Side-chain choices in a minibinder for a Rhodococcus nitroreductase

The binder covers a mostly helical surface of a Rhodococcus nitroreductase. One part is a stretch of aromatic and aliphatic side chains bordered by charged residues. Beside it, a loop and another helix form a patch of mixed polar and nonpolar character.

Target sequence: MSTMVSEQTKARIQHDLDARFGRFGVWLYRVTRGRIVRPWGRRVLVLTTRGRRTGMARSVLLQYFPDGTDRIVVAANSGRPTHPAWYHNLTATPEATVEVDGHTLTVRAVELTDAEAKHWWPRVVAIAPSYAKVPERTTRRIPLIRLVPVV

The binder has 71 residues and meets this surface with its first two helices and the loop between them.

Starting sequence: SLRGELIREAAKLHLVLLKLQFDNSPEVKAFKVEFLEAMGQLMSGKTPLEEVKAKLDAIRAKYAEVIAANQ

Backbone model:
Amino acid sequence: MSTMVSEQTKARIQHDLDARFGRFGVWLYRVTRGRIVRPWGRRVLVLTTRGRRTGMARSVLLQYFPDGTDRIVVAANSGRPTHPAWYHNLTATPEATVEVDGHTLTVRAVELTDAEAKHWWPRVVAIAPSYAKVPERTTRRIPLIRLVPVV
Amino acid sequence: SLRGELIREAAKLHLVLLKLQFDNSPEVKAFKVEFLEAMGQLMSGKTPLEEVKAKLDAIRAKYAEVIAANQ
């Protein structure tokens, strides 16, 4: 039939693939009680935010970068030109839930300033070299978000 | 159990694919697609576990070099 696929269709297919991968990641993390990363100290968490339009909980598996008791996450969205849904959700409702290290925490999200993000980016790349590819795929500013445990 | 073994093997492949999260090459995309098909079968519980195992084994063989480079 058609020998051509629109750019909009390609983007939808890729988005659906990424969404399926993310949902499986959350399922895998929860069914193993977070043990999938223990042997090598891989630092991942499940972030649950509230959808800004629906109010429904949305969960995503994210790599994090520790800073004392705080955890930094990167709104890379697979290098896509738009911010991930969880970033927009946190902008609207900065309180969120994190599952990490066998615990569930309430956190408050605080976006890093441009100066703070510039300081952190080399450290992100040093710890997780794959992030170096993000600037190759997009020119948008990549937000870094500090997840602060609520005491 | 066989299911627990398969979940552990899936977790190893998932970690490799996380390291490749920004790699959009056709090979990595194909790897991710095939992995997700097998995981759908594992999650559903409706596919015989030996069949899921065979699919994961085939994936590991097909993508052995990519996996070795990213462990």

Every structure and every effect on binding described here comes from a computer model, not from measurement. Each variant is made from the incumbent, the best design so far, and compared with it. Mutations are always in the binder.

Variant 1. Aspartate 23 to asparagine removes a loop charge that forms a salt bridge with target Lys133. The mutation is predicted to be harmless. Asn23 has no lasting contact with the target, which suggests that the bridge is worth little, as is common for ion pairs near water. The starting design remains the incumbent.

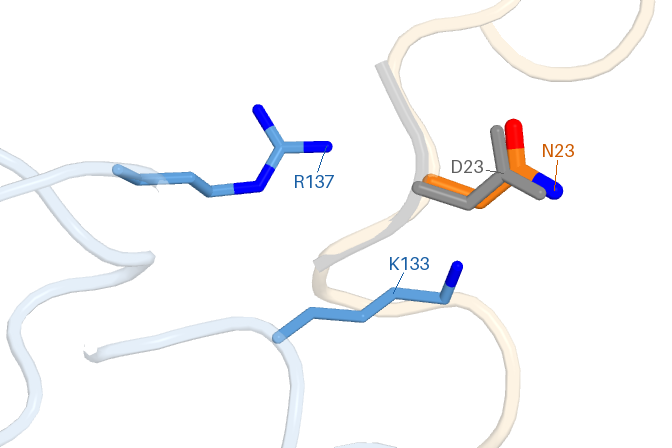
Aspartate 23 to asparagine, with the old side chain in gray, the new one in orange and target Lys133 and Arg137 in blue. Only one of the repeated predictions is pictured each time, with dashes for its possible hydrogen bonds; the description keeps to bonds found in a majority of the models.

Variant 2. Methionine 39 to arginine alters a helix 2 residue that rests on target Phe24. Predicted binding is far weaker, and the model cannot place the binder reliably. A long, charged side chain probably pays too much for shedding water against this nonpolar surface.

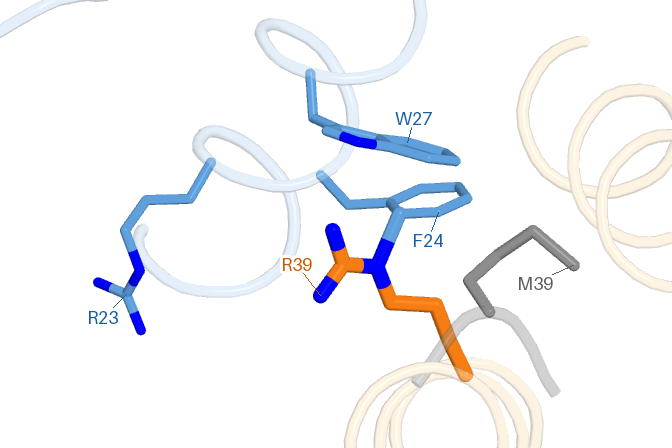
Methionine 39 to arginine, with target Arg23, Phe24 and Trp27.

Variant 3. Leucine 36 to arginine changes a helix 2 residue nestled among target Leu17, Arg20, Phe21 and Phe24. This variant is much less likely to bind, by the model, and its position on the target is uncertain. The likely cause is the loss of a hydrophobic anchor, together with a new positive charge near target Arg20.

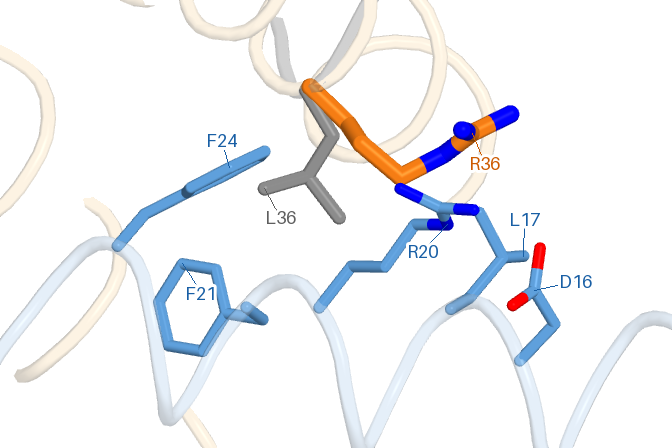
Leucine 36 to arginine, with target Leu17, Arg20, Phe21 and Phe24.

Variant 4. Alanine 10 to glycine in helix 1 comes with glutamate 37 to glutamine in helix 2. The old residues only graze target Leu28 and Arg20, respectively. Predicted affinity is about the same, and neither mutation is kept. Gly10 has no stable partner and Gln37 still just reaches Arg20, so both positions seem peripheral here.

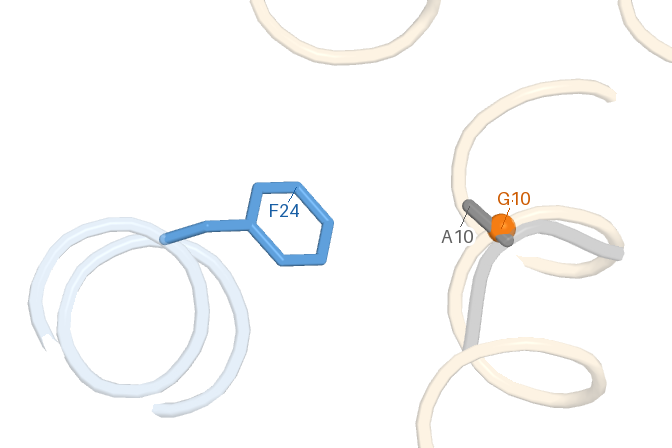
Alanine 10 to glycine, with target Phe24.

Variant 5. Histidine 14 to arginine is paired with glutamine 21 to phenylalanine. His14, in helix 1, lies against target Phe21, Gly25 and Leu28, while Gln21, in the loop, brushes target Gln63, Ser130 and Tyr131. The pair is predicted to be very harmful, and no dependable complex emerges. Arginine may suit the nonpolar site poorly, but the new phenylalanine could also be responsible.

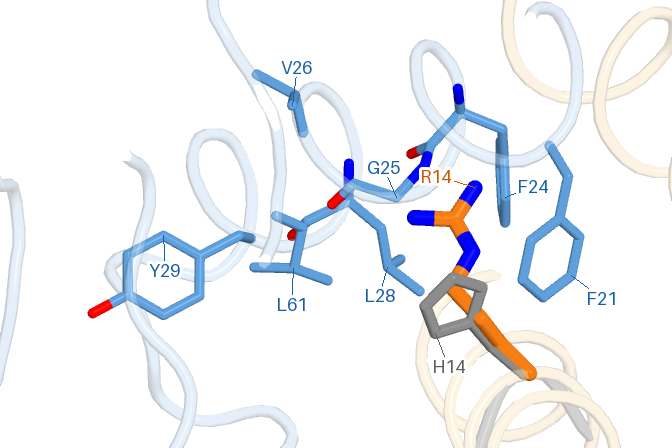
Histidine 14 to arginine, overlaid on the incumbent's pose, with target Phe21, Phe24, Gly25 and Leu28.

Variant 6. Lysine 12 to histidine in helix 1 accompanies asparagine 24 to aspartate in the loop. Lys12 has no regular target contact, and Asn24 hydrogen bonds to target Arg137. Predicted binding is stronger, and this variant becomes the incumbent. Asp24 forms a salt bridge with Arg137, His12 remains without a steady partner, and binder Gln21 gains a hydrogen bond to target Ser130. Both mutations make the binder less positive, which may suit an arginine-rich site, but neither can take the credit alone.

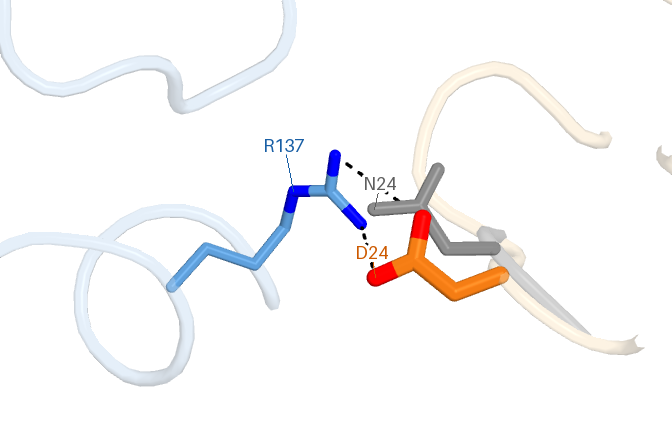
Asparagine 24 to aspartate, with target Arg137.

Variant 7. Leucine 15 to methionine is combined with aspartate 24 to alanine. Leu15, in helix 1, touches target Pro39 and Trp40, and Asp24 pairs with target Arg137. Predicted affinity hardly moves, so the incumbent stays. Met15 leans on target Arg42, the salt bridge disappears, and binder Gln21 loses its hydrogen bond. Either those polar contacts matter little or the methionine offsets their loss.

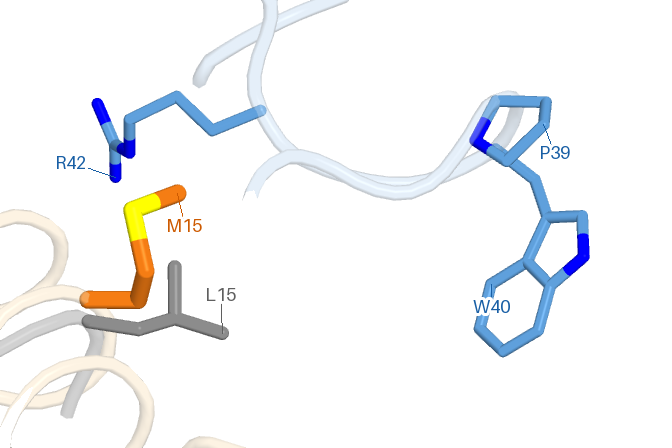
Leucine 15 to methionine, with target Pro39, Trp40 and Arg42.

Variant 8. Leucine 17 to proline and leucine 18 to methionine alter neighbors in helix 1. Both leucines touch target Phe21, and Leu18 also meets target Trp40. The result is a poorer predicted binder. Pro17 still touches Phe21, while Met18 contacts target Trp40 and Leu61 and makes a backbone hydrogen bond with target Arg42. Elsewhere, binder Phe22 loses its hydrogen bond to target Arg137, and binder Val33 and Leu36 leave target Leu17. Proline may distort the helix and shift the interface, though its effect is not isolated.

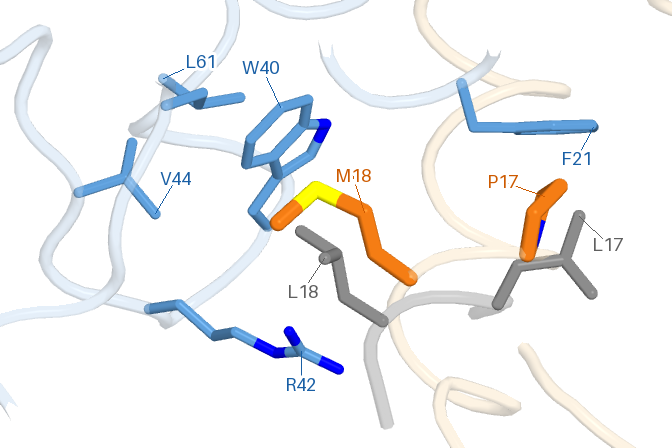
Leucine 17 to proline and leucine 18 to methionine, with target Phe21, Trp40, Arg42 and Leu61.

Variant 9. Leucine 15 to histidine changes only the residue lying against target Pro39 and Trp40. Predicted affinity increases, and His15 is carried forward. Its ring rests on Trp40, while binder Phe35 loses contact with target Phe21. A polar ring is chemically reasonable beside tryptophan, but the contacts do not clearly explain the gain.

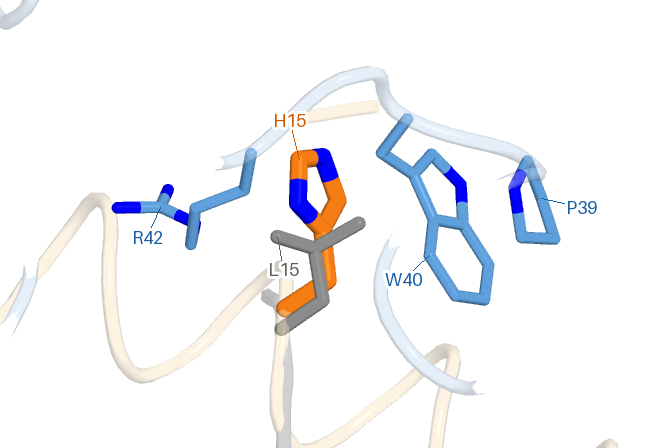
Leucine 15 to histidine, with target Pro39, Trp40 and Arg42.

Variant 10. Leucine 18 to phenylalanine comes with methionine 39 to alanine. In the incumbent, Leu18 touches target Phe21 and Arg42, and Met39 touches target Phe24. The pair is predicted to be helpful, and both mutations enter the incumbent. Phe18 keeps the leucine's partners and reaches target Gln63, while Ala39 still meets Phe24. Binder Ala10 and Phe35 gain contact with target Phe24 and Phe21, respectively, although other contacts lapse, including the hydrogen bond from binder Gln21. The larger ring may fill its site while the smaller residue lets the helices settle, but their contributions cannot be separated.

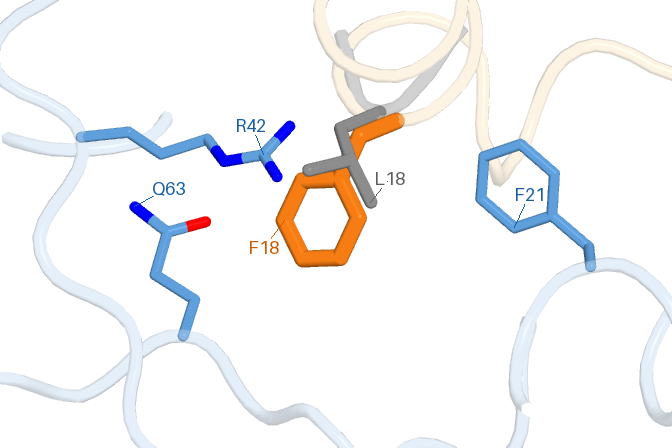
Leucine 18 to phenylalanine, with target Phe21, Arg42 and Gln63.

Variant 11. Arginine 8 to phenylalanine is paired with phenylalanine 22 to tryptophan. Arg8, in helix 1, skims target Trp40. Phe22, in the loop, sits among target Ala76, Ser78, Ser130, Tyr131, Lys133 and Val134, with a backbone hydrogen bond to target Arg137. Predicted binding is essentially unchanged, and the incumbent stands. Trp22 keeps that bond and most of the packing, and Phe8 stays marginal. The pocket appears to accept either aromatic ring.

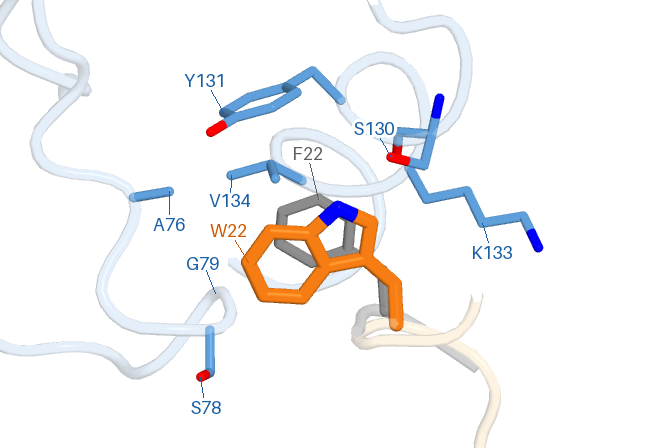
Phenylalanine 22 to tryptophan, with target Ala76, Ser78, Ser130, Tyr131 and Val134.

Variant 12. Aspartate 23 to threonine accompanies alanine 39 to glutamate. Asp23 now only grazes target Arg137, and Ala39 rests on target Phe24. Predicted affinity decreases, even though Thr23 hydrogen bonds to target Lys133 and binder His14 and Leu36 gain hydrogen bonds of their own. Glu39 still lies on Phe24, and holding a carboxylate against that ring is a plausible cost, though the threonine may contribute.

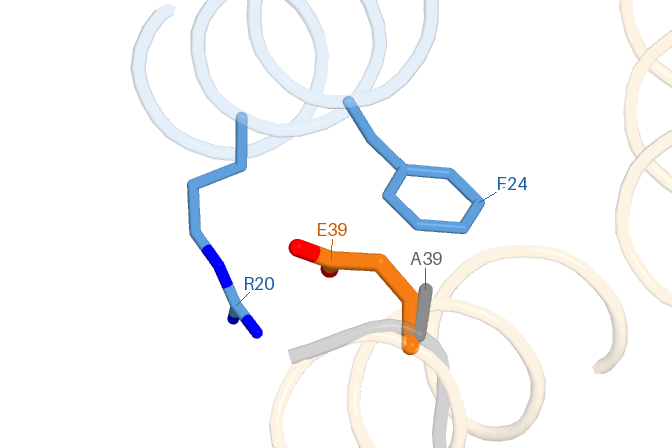
Alanine 39 to glutamate, with target Arg20 and Phe24.

Variant 13. Histidine 14 to phenylalanine replaces the ring that meets target Phe21, Gly25 and Leu28. The mutation is predicted to be harmless, but it is not adopted. Phe14 keeps those partners and adds target Phe24, Trp40 and Leu61, while binder Phe18 loses target Arg42. Either flat ring seems adequate here, and wider contact need not mean stronger predicted binding.

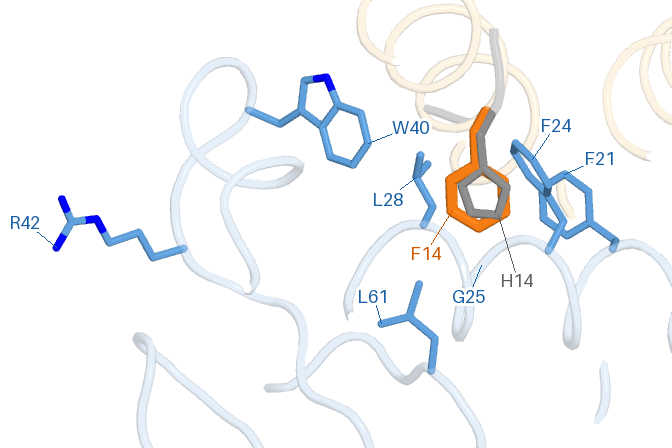
Histidine 14 to phenylalanine, with target Phe21, Phe24, Gly25, Leu28, Trp40 and Leu61.

Variant 14. Aspartate 24 to glycine removes the side chain that pairs with target Arg137. By the model, the variant is about as likely to bind as the incumbent, which stays. Gly24 scarcely reaches Arg137, and binder Phe22 picks up target Gly79. Together with variant 7, this suggests that the salt bridge is dispensable and may not explain the gain in variant 6.

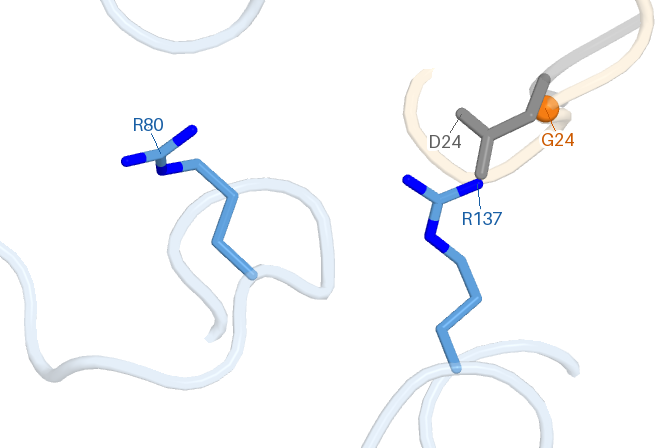
Aspartate 24 to glycine, with target Arg80 and Arg137.

Variant 15. Phenylalanine 22 to glutamine comes with alanine 39 to methionine. Phe22 fills the pocket around target Tyr131 and Val134, and Ala39 touches target Phe24. Predicted binding is weaker. Gln22 hydrogen bonds to the backbone of target Ser78 and keeps several pocket contacts, but loses target Ala76 and Lys133. Met39 lies on Phe24. Binder Phe18 and Lys19 gain contacts, whereas binder Ile7 leaves target Trp27 and Val31, and binder Ala10 leaves Phe24. The cause could be the missing ring, the restored bulk at position 39, or both.

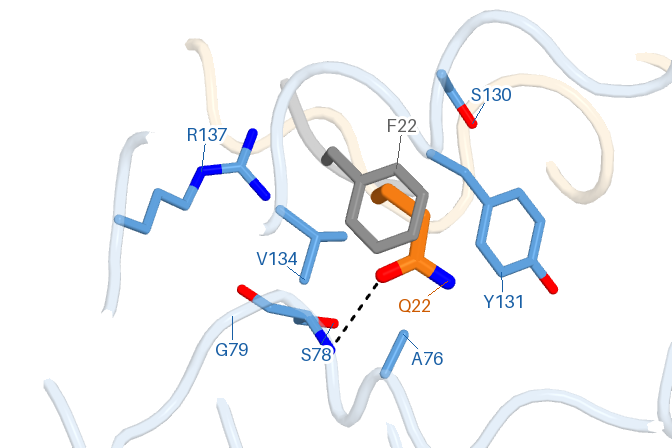
Phenylalanine 22 to glutamine, with target Ala76, Ser78, Tyr131, Val134 and Arg137.

Variant 16. Alanine 10 to glycine is combined with histidine 15 to methionine. Ala10 touches target Phe24, and His15 now meets target Trp40 and Arg42. Predicted affinity holds level, and neither mutation is kept. Gly10 makes only glancing contact and Met15 retains Trp40. Binder His14 and Leu42 come into contact with Phe24, perhaps making up for the lost methyl group.

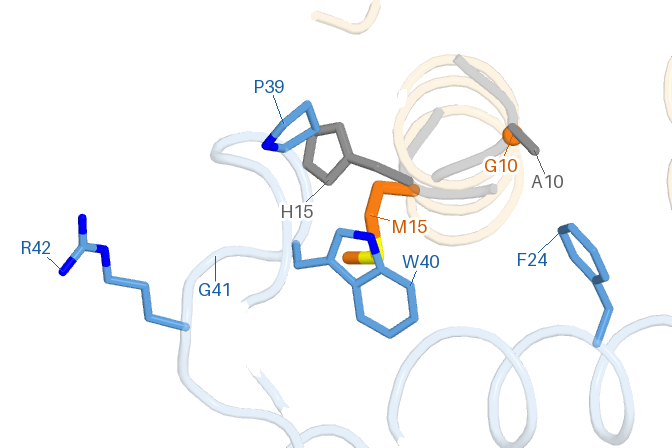
Histidine 15 to methionine and alanine 10 to glycine, with target Phe24, Trp40 and Arg42.

Variant 17. Histidine 15 to tyrosine is paired with glutamate 37 to lysine. His15 lies against target Trp40 and Arg42, and Glu37 brushes target Arg20. The pair is predicted to be neutral, leaving the incumbent in place. Tyr15 keeps the same partners, and Lys37 stays at the fringe. One ring apparently substitutes for another, and position 37 seems too peripheral for its charge to matter much.

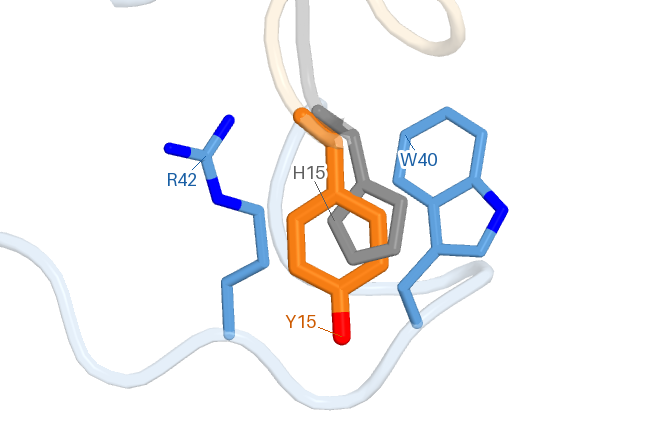
Histidine 15 to tyrosine, with target Trp40 and Arg42.

Variant 18. Aspartate 23 to glutamine accompanies phenylalanine 35 to aspartate. Asp23 just reaches target Arg137, while Phe35, in helix 2, presses against target Phe21 and Phe24. This is a far poorer predicted binder, for which the model finds no trustworthy placement. Since position 23 tolerates asparagine in variant 1, the likelier cause is the exchange of an aromatic ring for a charge in the hydrophobic center.

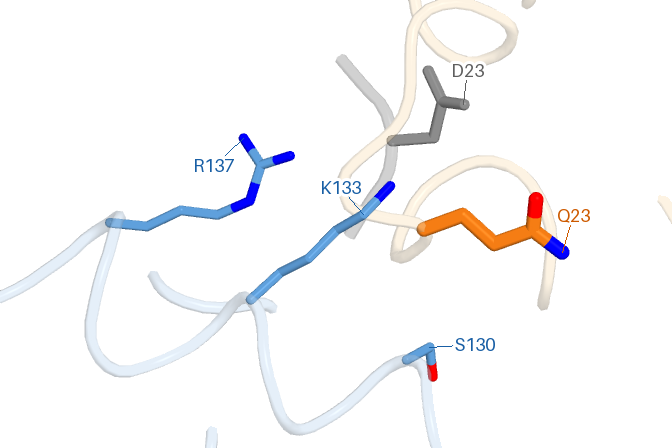
Aspartate 23 to glutamine, overlaid on the incumbent's pose, with target Ser130, Lys133 and Arg137.

The best design overall is variant 10. It carries lysine 12 to histidine, leucine 15 to histidine, leucine 18 to phenylalanine, asparagine 24 to aspartate and methionine 39 to alanine. Its predicted binding is far stronger than that of the starting design, and its interface is modelled with confidence.

Final sequence: SLRGELIREAAHLHHVLFKLQFDDSPEVKAFKVEFLEAAGQLMSGKTPLEEVKAKLDAIRAKYAEVIAANQ

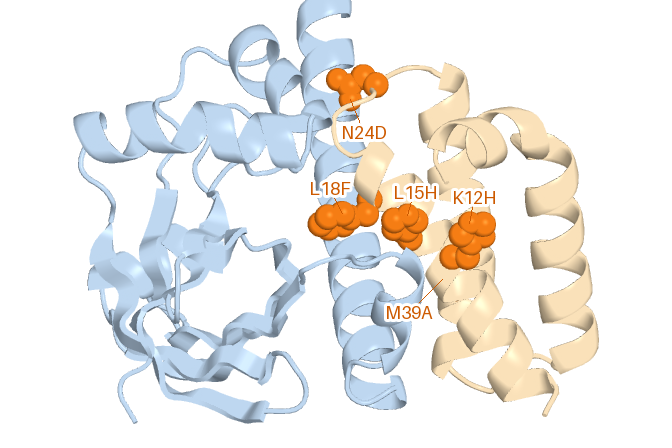
The final complex, with the target in pale blue, the binder in pale orange and side chains that differ from the start as orange spheres.

Against this target, the predictions favor a nonpolar face over target Leu17, Phe21, Phe24 and Trp27. Binder Phe35 and Leu36 form its center, supported by Ile7, Val33, Ala39 and Met43. On helix 1, they favor histidine or phenylalanine at position 14, histidine over leucine at the otherwise tolerant position 15, and phenylalanine at 18 in combination with alanine at 39. In the binder's loop, position 22 appears best served by an aromatic ring in the pocket by target Tyr131.

The salt bridges from binder positions 23 and 24 seem optional, and position 37 accepts either charge. The predictions most clearly disfavor arginine at binder positions 36 and 39. Paired mutations also argue against arginine at 14, acidic residues at 35 or 39, and proline within helix 1. Keeping charge out of the hydrophobic center appears to matter more than adding polar contacts around its rim.